# Shaping a minibinder for a DUF1828 domain

A loop tryptophan, with a proline and charged residues for neighbours, is the most distinctive feature of this site on a DUF1828 domain-containing protein from Streptosporangiaceae. A helical, 80-residue minibinder faces it.

Target sequence: MIEIDGPFYRVSESGFEMLIPRWEGYEPETAEEADATIVFPDGSRRYATFMTLDVVRRIMDKDVRTGESLGGRYFWCSDLIIIRDVGFESMAAVIRDLISSGDIEGACGLLDPLDGDDEEIEIRRS

Starting binder: MTKEEIKEEIKDEIIALIYMVRRYKKNKMMRDEAFKKFEGLLNSLNKEQGEVVKEILDELSKKYPKEIMDKLKEIHKKKF

Folding the sequences together gives this model.
């Protein structure tokens, strides 16, 4: 189930939810990228950065033009998961699979429980 | 649509952008991509709404990191 929660889309799944920042023109069904916070029932949180190969290519092509990242010779992003299919349902399926395979901890970096970075998310939820 | 409802929607969009910038502390490329979204937001606003953004940035500066807020204010000043 997908809901708007202030600055975020909230994707509710069995066993986790994803909080994804939203902006004008950004739609769950066609999203080619997402900066997701994965929230688990025990209150722990992890990052996932979803991108299609097209998004990565467009960023690297821009870097060729600007000279950034050694003129586009590399791309890096922590907690990156490259997806083939767009949309939040595809992204949720990936998280379910990573949990099932035991790979979620290697793929998605843990957020510090005492870190204030996500305080606004908690406030908006109340 | 009221002025307050418009302000809250703009504020939510800015908070979402701050979240994205904070997430990429050591990745300049990804931070630049997030700041481009902020520029896009500003390009969609009229002059009155541009003044509302200034109020929002001043308000949010009390809560969010100075480095990020100074950059947002710089971008806003260039546009308005």
């Amino acid at each position: 189930m997908i809901e708007i929660d202030g600055p975020f889309y909230r994707v509710s799944e069995s066993g986790f939810e994803m909080l994804i920042p939203r902006w004008e023109g950004y739609e769950p069904e066609t999203a080619e990228e997402a900066d997701a916070t994965i929230v688990f029932p025990d209150g722990s949180r992890r990052y996932a950065t979803f991108m299609t190969l097209d998004v990565v290519r467009r960023i690297m092509d821009k870097d060729v033009r600007t000279g950034e990242s050694l003129g586009g010779r590399y791309f890096w992003c922590s907690d990156l998961i490259i997806i083939r299919d767009v949309g939040f349902e595809s992204m949720a399926a990936v998280i379910r699979d990573l949990i099932s395979s035991g790979d979620i901890e290697g793929a998605c970096g843990l957020l510090d429980p005492l870190d204030g970075d996500d305080e606004e998310i908690e406030i908006r939820r109340s | 649509m009221t002025k307050e409802e418009i302000k809250e929607e703009i504020k939510d969009e800015i908070i979402a952008l701050i979240y994205m910038v904070r997430r990429y502390k050591k990745n300049k490329m990804m931070r630049d991509e997030a700041f481009k979204k902020f520029e896009g937001l500003l390009n969609s606003l009229n002059k009155e709404q541009g003044e509302v953004v200034k109020e929002i940035l001043d308000e949010l500066s009390k809560k969010y990191p100075k480095e990020i807020m100074d950059k947002l204010k710089e971008i806003h000043k260039k546009k308005f």

All structures here are predictions, and every change in binding reflects a computer's assessment of the interface, with nothing measured. Each candidate adds substitutions to the current lead, initially the starting binder, and is compared with it. Substitutions carry forward only when a candidate takes the lead.

## 1. What do I to V at position 15 and R to T at position 22 do?

In the binder's first helix, I15 rests against target P7 and E120, while R22 forms a salt bridge with target D117. The modelled interaction gets much weaker, and the candidate has no reliable placement. Shorter side chains may cost both packing and charge pairing, but the two effects cannot be separated.

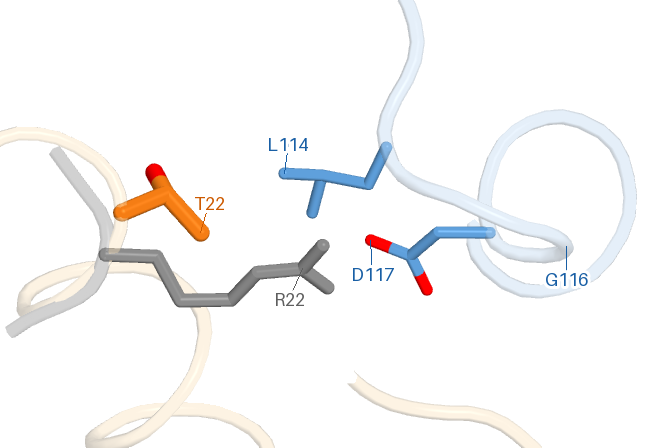
R to T at position 22, with the old side chain gray, the new one orange, and target L114, G116 and D117 blue. Throughout, dashed lines are the polar contacts of just the one model drawn; the text goes by what most predictions agree on, which may be fewer bonds.

## 2. How does Y to M at position 19 fare?

Binder Y19, on the first helix, touches target F8, P21 and I121 and hydrogen-bonds to T37. Methionine weakens the modelled interaction and leaves the arrangement uncertain. This spot probably favors tyrosine's combination of a broad ring and a polar tip.

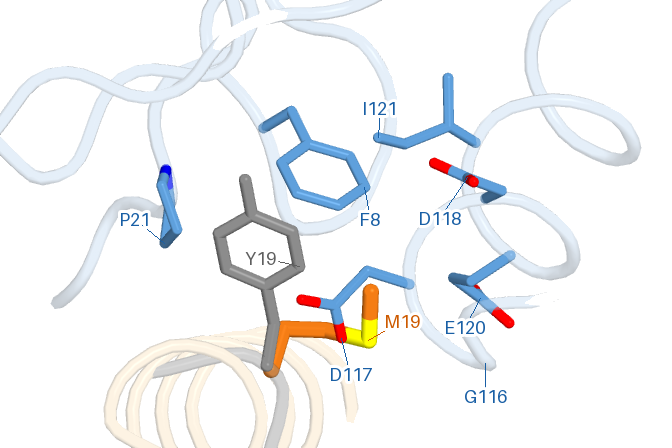
Y to M at position 19, near target F8, P21 and I121.

## 3. What follows from M to V at position 20?

The binder's M20 reaches from the first helix to target P21, W23 and D35. The modelled interaction gets much stronger, and this candidate becomes the current lead.

Valine still touches target P21 and D35. Binder E13 now meets target W23, while binder R22 loses its salt bridge to D117. A compact, branched side chain may fit more readily here than flexible methionine.

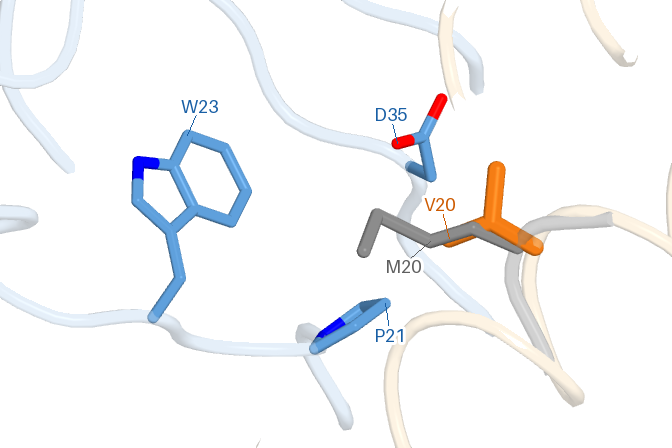
M to V at position 20, beside target P21, W23 and D35.

## 4. What about R to Q at position 23 with K to R at position 63?

First-helix R23 lies against target D35 and Y47, hydrogen-bonding to T49 and the backbone of A36 and A48. Binder K63, in the third helix, pairs with target E122. Together the substitutions make the modelled interaction much weaker, with no dependable pose. Losing the reach and charge of binder R23 is a plausible cause, though neither change is tested alone.

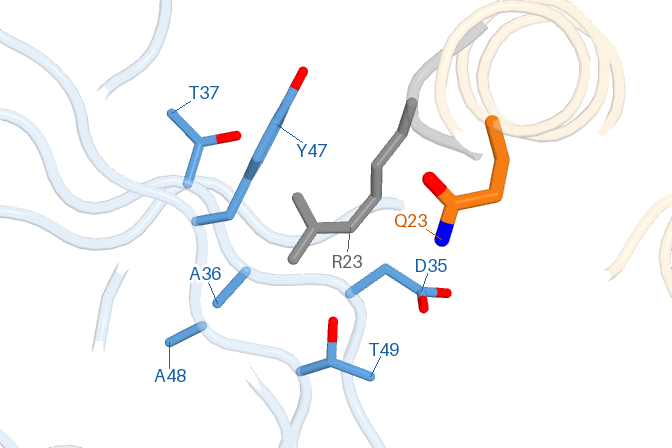
R to Q at position 23, overlaid on the earlier pose near target D35, Y47 and T49.

## 5. How do V to L at position 20 and M to V at position 29 combine?

Binder V20 contacts target P21 and D35, and second-helix M29 contacts target I59 and F75. The modelled interaction strengthens, so both substitutions enter the current lead.

Leucine keeps valine's partners and also reaches target W23, while binder V29 sits against target D63. Elsewhere, binder R23 trades its backbone hydrogen bonds for one to target T37, and binder K28 pairs with target E68. Leucine may fill its space better, but either substitution could account for the gain.

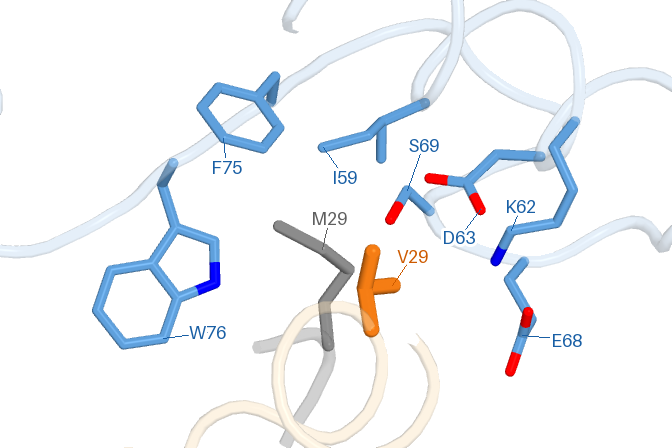
M to V at position 29, among target I59, D63, E68 and F75.

## 6. What comes of V to L at position 29 and E to M at position 33?

On the binder's second helix, V29 touches target D63 and E33 touches target I59. The modelled interaction is about the same, and the lead stays. Leucine adds target E68 and F75, and methionine keeps I59. Losses elsewhere, including the contact between binder L20 and target W23, may offset the extra packing.

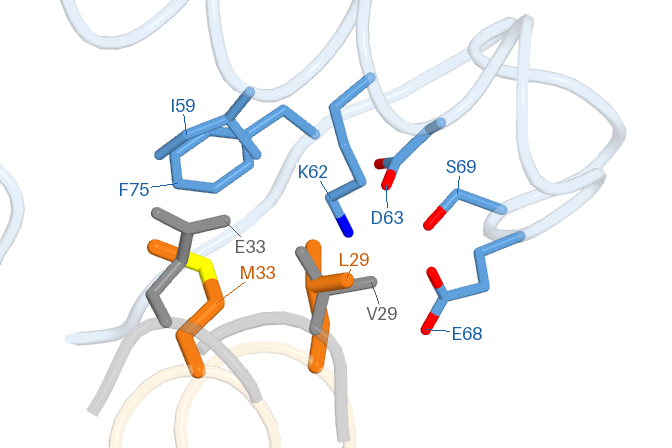
V to L at position 29 and E to M at position 33, with target I59, D63, E68 and F75.

## 7. What does E to V at position 33 do?

Binder E33 leans on I59 in a target helix. With valine, the modelled interaction gets weaker. The I59 contact survives, and binder R23 exchanges its hydrogen bond to target T37 for a salt bridge to D79. These contacts offer no clear explanation.

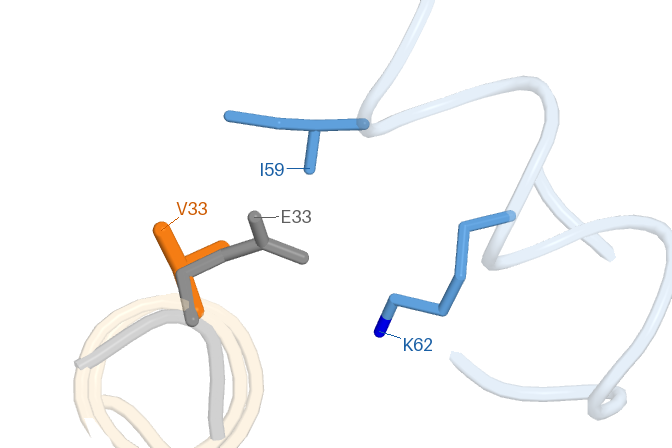
E to V at position 33, facing target I59 and K62.

## 8. What happens with I to W at position 15 and L to F at position 20?

Binder I15 meets target P7, and binder L20 nestles against target P21, W23 and D35. The modelled interaction becomes much weaker, and the binder cannot be placed with confidence. One or both aromatic side chains may be too bulky for this face of the first helix.

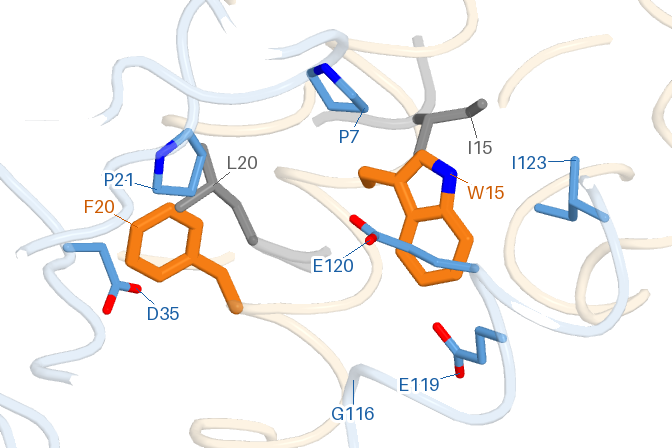
I to W at position 15 and L to F at position 20, overlaid on the earlier pose near target P7, P21 and D35.

## 9. How do Y to L at position 24 and K to Q at position 36 fare?

Binder Y24, ending the first helix, touches target C77 and hydrogen-bonds to D35. Second-helix K36 only grazes target K62. The result is a much weaker modelled interaction with no trustworthy pose. Leucine cannot supply tyrosine's hydrogen bond, making it the likelier cause, although the pair leaves this open.

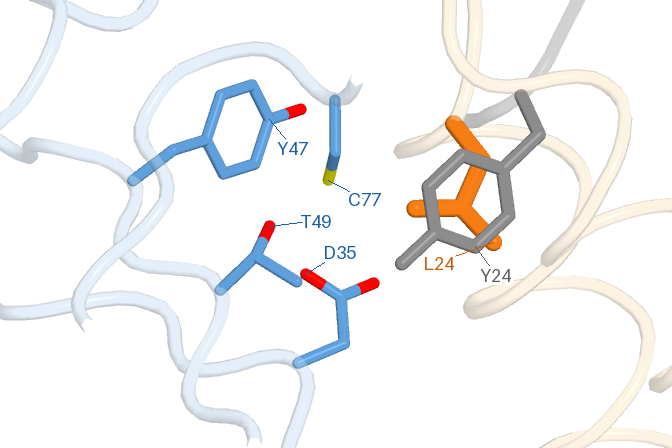
Y to L at position 24, near target D35, Y47, T49 and C77.

## 10. What about D to R at position 12 with E to K at position 13?

In the binder's first helix, D12 lies on target G6 and P7, and E13 sits near the similarly charged target E24. The modelled interaction weakens sharply. Both new side chains touch target P7, but binder I15 and A16 lose that proline, and binder L20 loses target P21. The combination appears to disturb how the helix sits, which need not be true of each substitution.

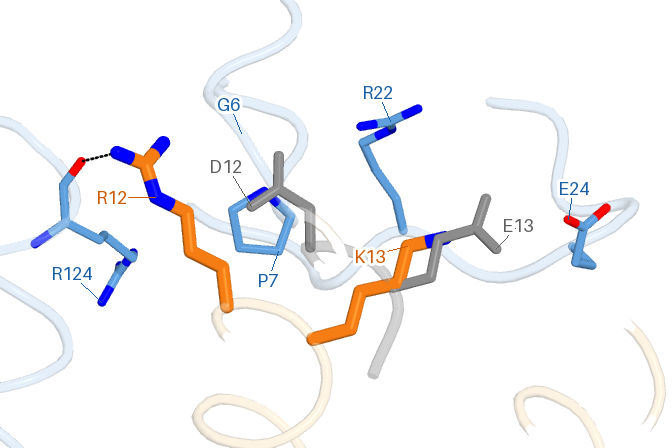
D to R at position 12 and E to K at position 13, with target G6, P7 and E24.

## 11. What follows from R to K at position 22 and K to E at position 78?

In the current lead, binder R22 pairs with target E119, while fourth-helix K78 has no consistent target partner. The modelled interaction hardly changes, so neither substitution is kept. The new lysine pairs with target E120, and binder E78 finds no steady contact. This acidic stretch seems to offer a positive charge alternative partners.

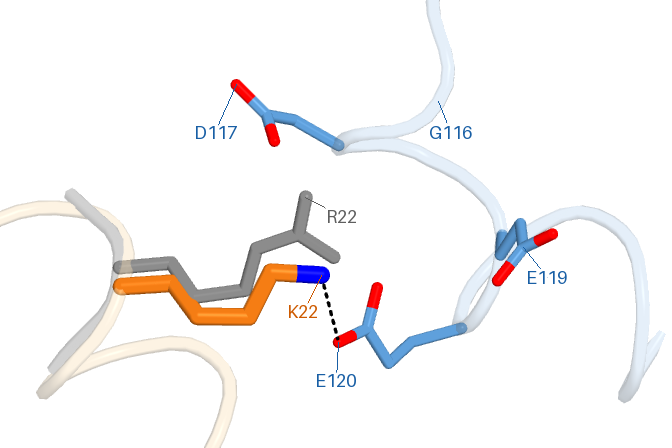
R to K at position 22, beside target D117, E119 and E120.

## 12. How do E to K at position 13 and A to V at position 34 combine?

Binder E13 is close to the negative target E24, and second-helix A34 makes no lasting target contact. The modelled interaction gets stronger, and both substitutions pass into the current lead.

Lysine lies along target W23 and forms a salt bridge with E24, despite the positive target R22 nearby. Binder V34 still lacks a target partner. Turning repulsion into attraction is the likely benefit, though an indirect effect of valine remains possible.

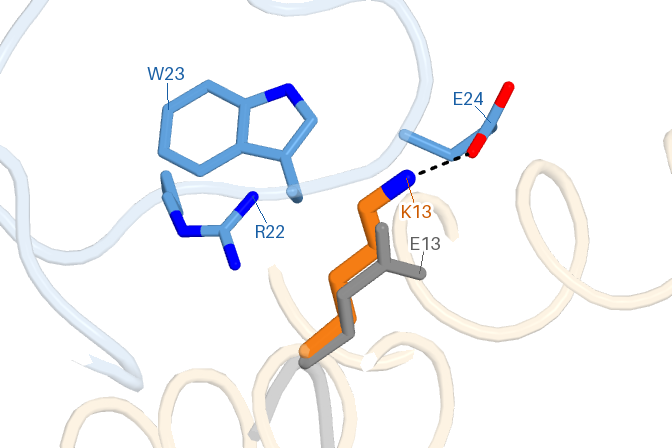
E to K at position 13, alongside target R22, W23 and E24.

## 13. What do R to K at position 22 and K to E at position 37 do?

Binder R22 now pairs with target D117. Second-helix K37 rests on target W23 and forms a salt bridge with target E33. The modelled interaction turns much weaker.

Binder K22 switches to target E120. Binder E37 touches and hydrogen-bonds to target W23, but the salt bridge is gone. Since lysine at 22 is tolerated in candidate 11, the charge reversal at 37 is the likelier problem.

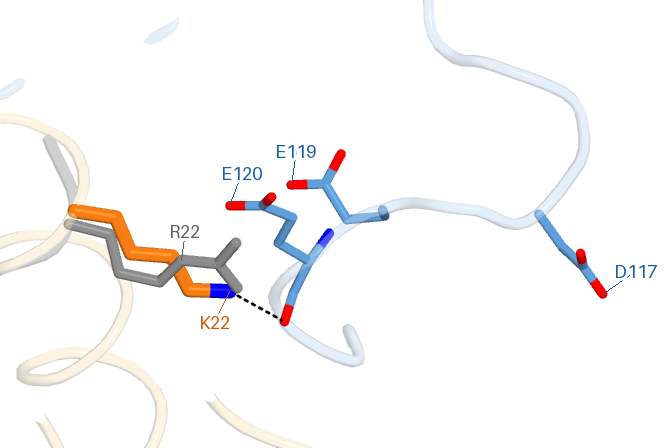
R to K at position 22, with target D117, E119 and E120.

## 14. What happens with A to W at position 16?

The binder's small A16 sits in the first helix against target P7 and P21. Tryptophan makes the modelled interaction much weaker. Its ring touches target P21 and W23, while binder K13 loses its packing against target W23 and E24. The added bulk probably disrupts a close fit.

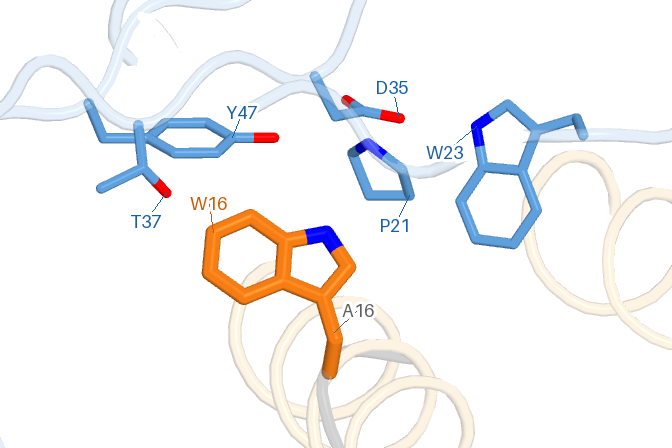
A to W at position 16, with the old binder overlaid on the new pose near target P21 and W23.

## 15. How does R to I at position 23 fare?

Binder R23 lies against target Y47 and pairs with D79. The modelled interaction weakens greatly. Isoleucine retains target Y47 and adds L111, but cannot form the salt bridge. Nonpolar contact seems a poor replacement for a long, charged hydrogen-bond donor.

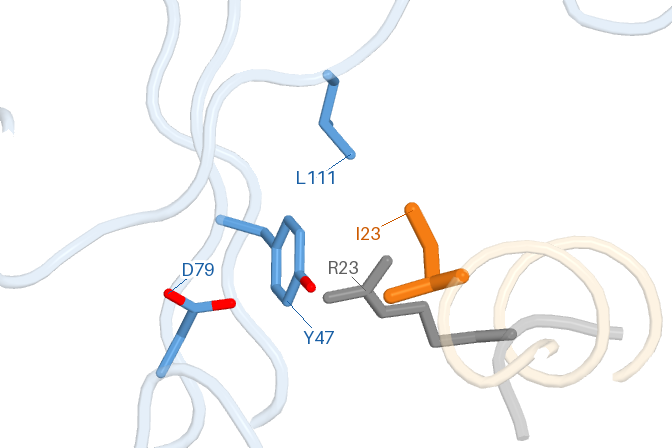
R to I at position 23, among target Y47, D79 and L111.

## 16. What comes of A to L at position 16 and K to Y at position 37?

Binder A16 touches target P7 and P21, and binder K37 engages target W23 and E33. A much weaker modelled interaction follows, with the binder's placement unresolved. Crowding at 16 and a lost charge at 37 would each fit earlier results, and either or both could be responsible.

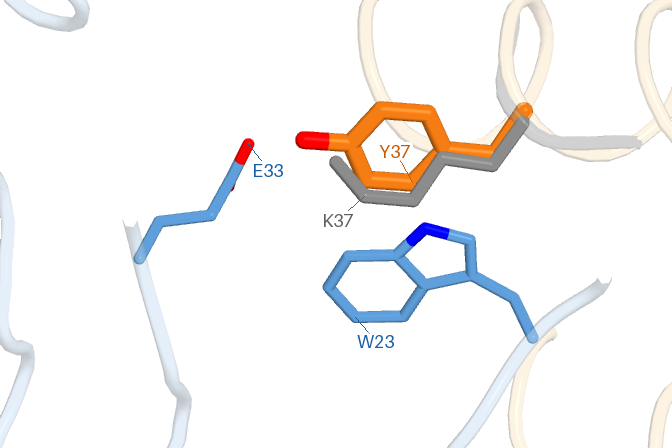
K to Y at position 37, overlaid on the earlier pose beside target W23 and E33.

## 17. What does R to N at position 22 do?

Binder R22 forms a salt bridge with D117 in a target loop. The modelled interaction gets weaker. Short, neutral asparagine merely brushes target E119, suggesting that the charge pair contributes in this setting.

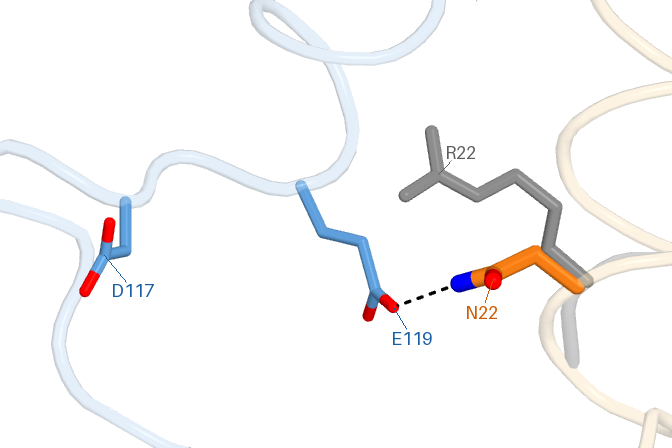
R to N at position 22, near target D117 and E119.

## 18. What follows from Y to M at position 24?

Binder Y24 contacts target C77 and hydrogen-bonds to D35. Methionine leaves the modelled interaction much weaker. It only skims target Y47, and the binder shifts, separating its A16 from target P7. Tyrosine's ring and hydroxyl probably help position the whole helix.

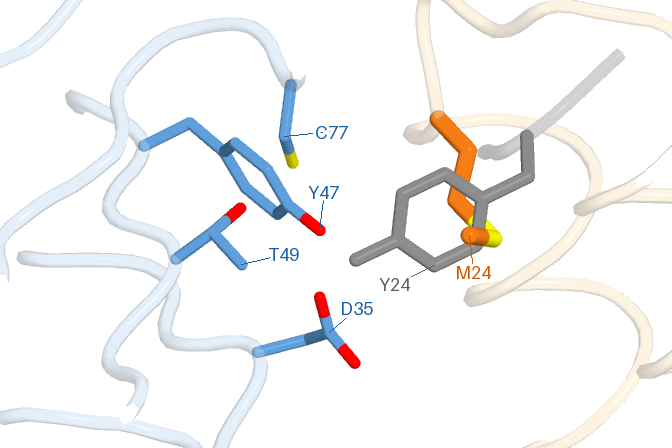
Y to M at position 24, with target D35, Y47, T49 and C77.

## 19. What about D to F at position 12 with R to T at position 22?

Binder D12 touches target G6 and P7, while binder R22 pairs with target D117. The modelled interaction stays roughly level, and the lead is unchanged. Phenylalanine keeps aspartate's partners, whereas threonine has no steady contact. The ring may compensate for the lost salt bridge, or threonine may simply be tolerated.

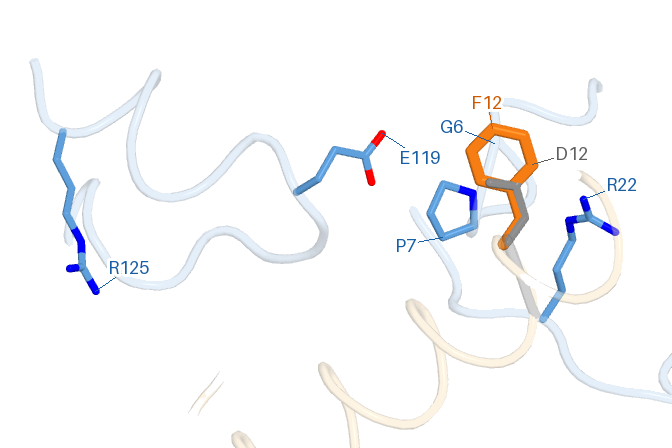
D to F at position 12, beside target G6 and P7.

## What this target wants from a binder

Candidate 12 is the best overall, with a much stronger modelled interaction than the start. It carries E to K at position 13, M to L at position 20, M to V at position 29 and A to V at position 34.

Final binder: MTKEEIKEEIKDKIIALIYLVRRYKKNKVMRDEVFKKFEGLLNSLNKEQGEVVKEILDELSKKYPKEIMDKLKEIHKKKF

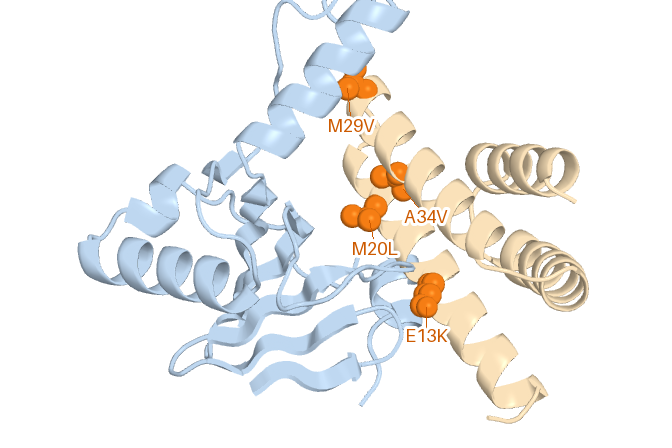
The final complex, with the target pale blue, the binder pale orange and side chains that differ from the start as orange spheres.

The predictions favor a closely seated first helix. That means small alanine at 16 against target P7 and P21, and a branched aliphatic residue, valine or leucine, at 20. Tyrosines at 19 and 24 combine packing with hydrogen bonds to target T37 and D35. Isoleucine seems worth keeping at 15, though the evidence comes only from paired substitutions.

Around this core, they favor positive side chains facing the target's acids: lysine at 13 for target E24, arginine at 23 for target D79, and lysine at 37 for target E33. Both lysines also lie against target W23. Binder positions 22 and 29 appear more forgiving.

The changes to avoid, by these predictions, are bulk at 16, large rings at 15 and 20 together, replacing either tyrosine, valine at 33, and removing the positive charge at 23 or, probably, 37.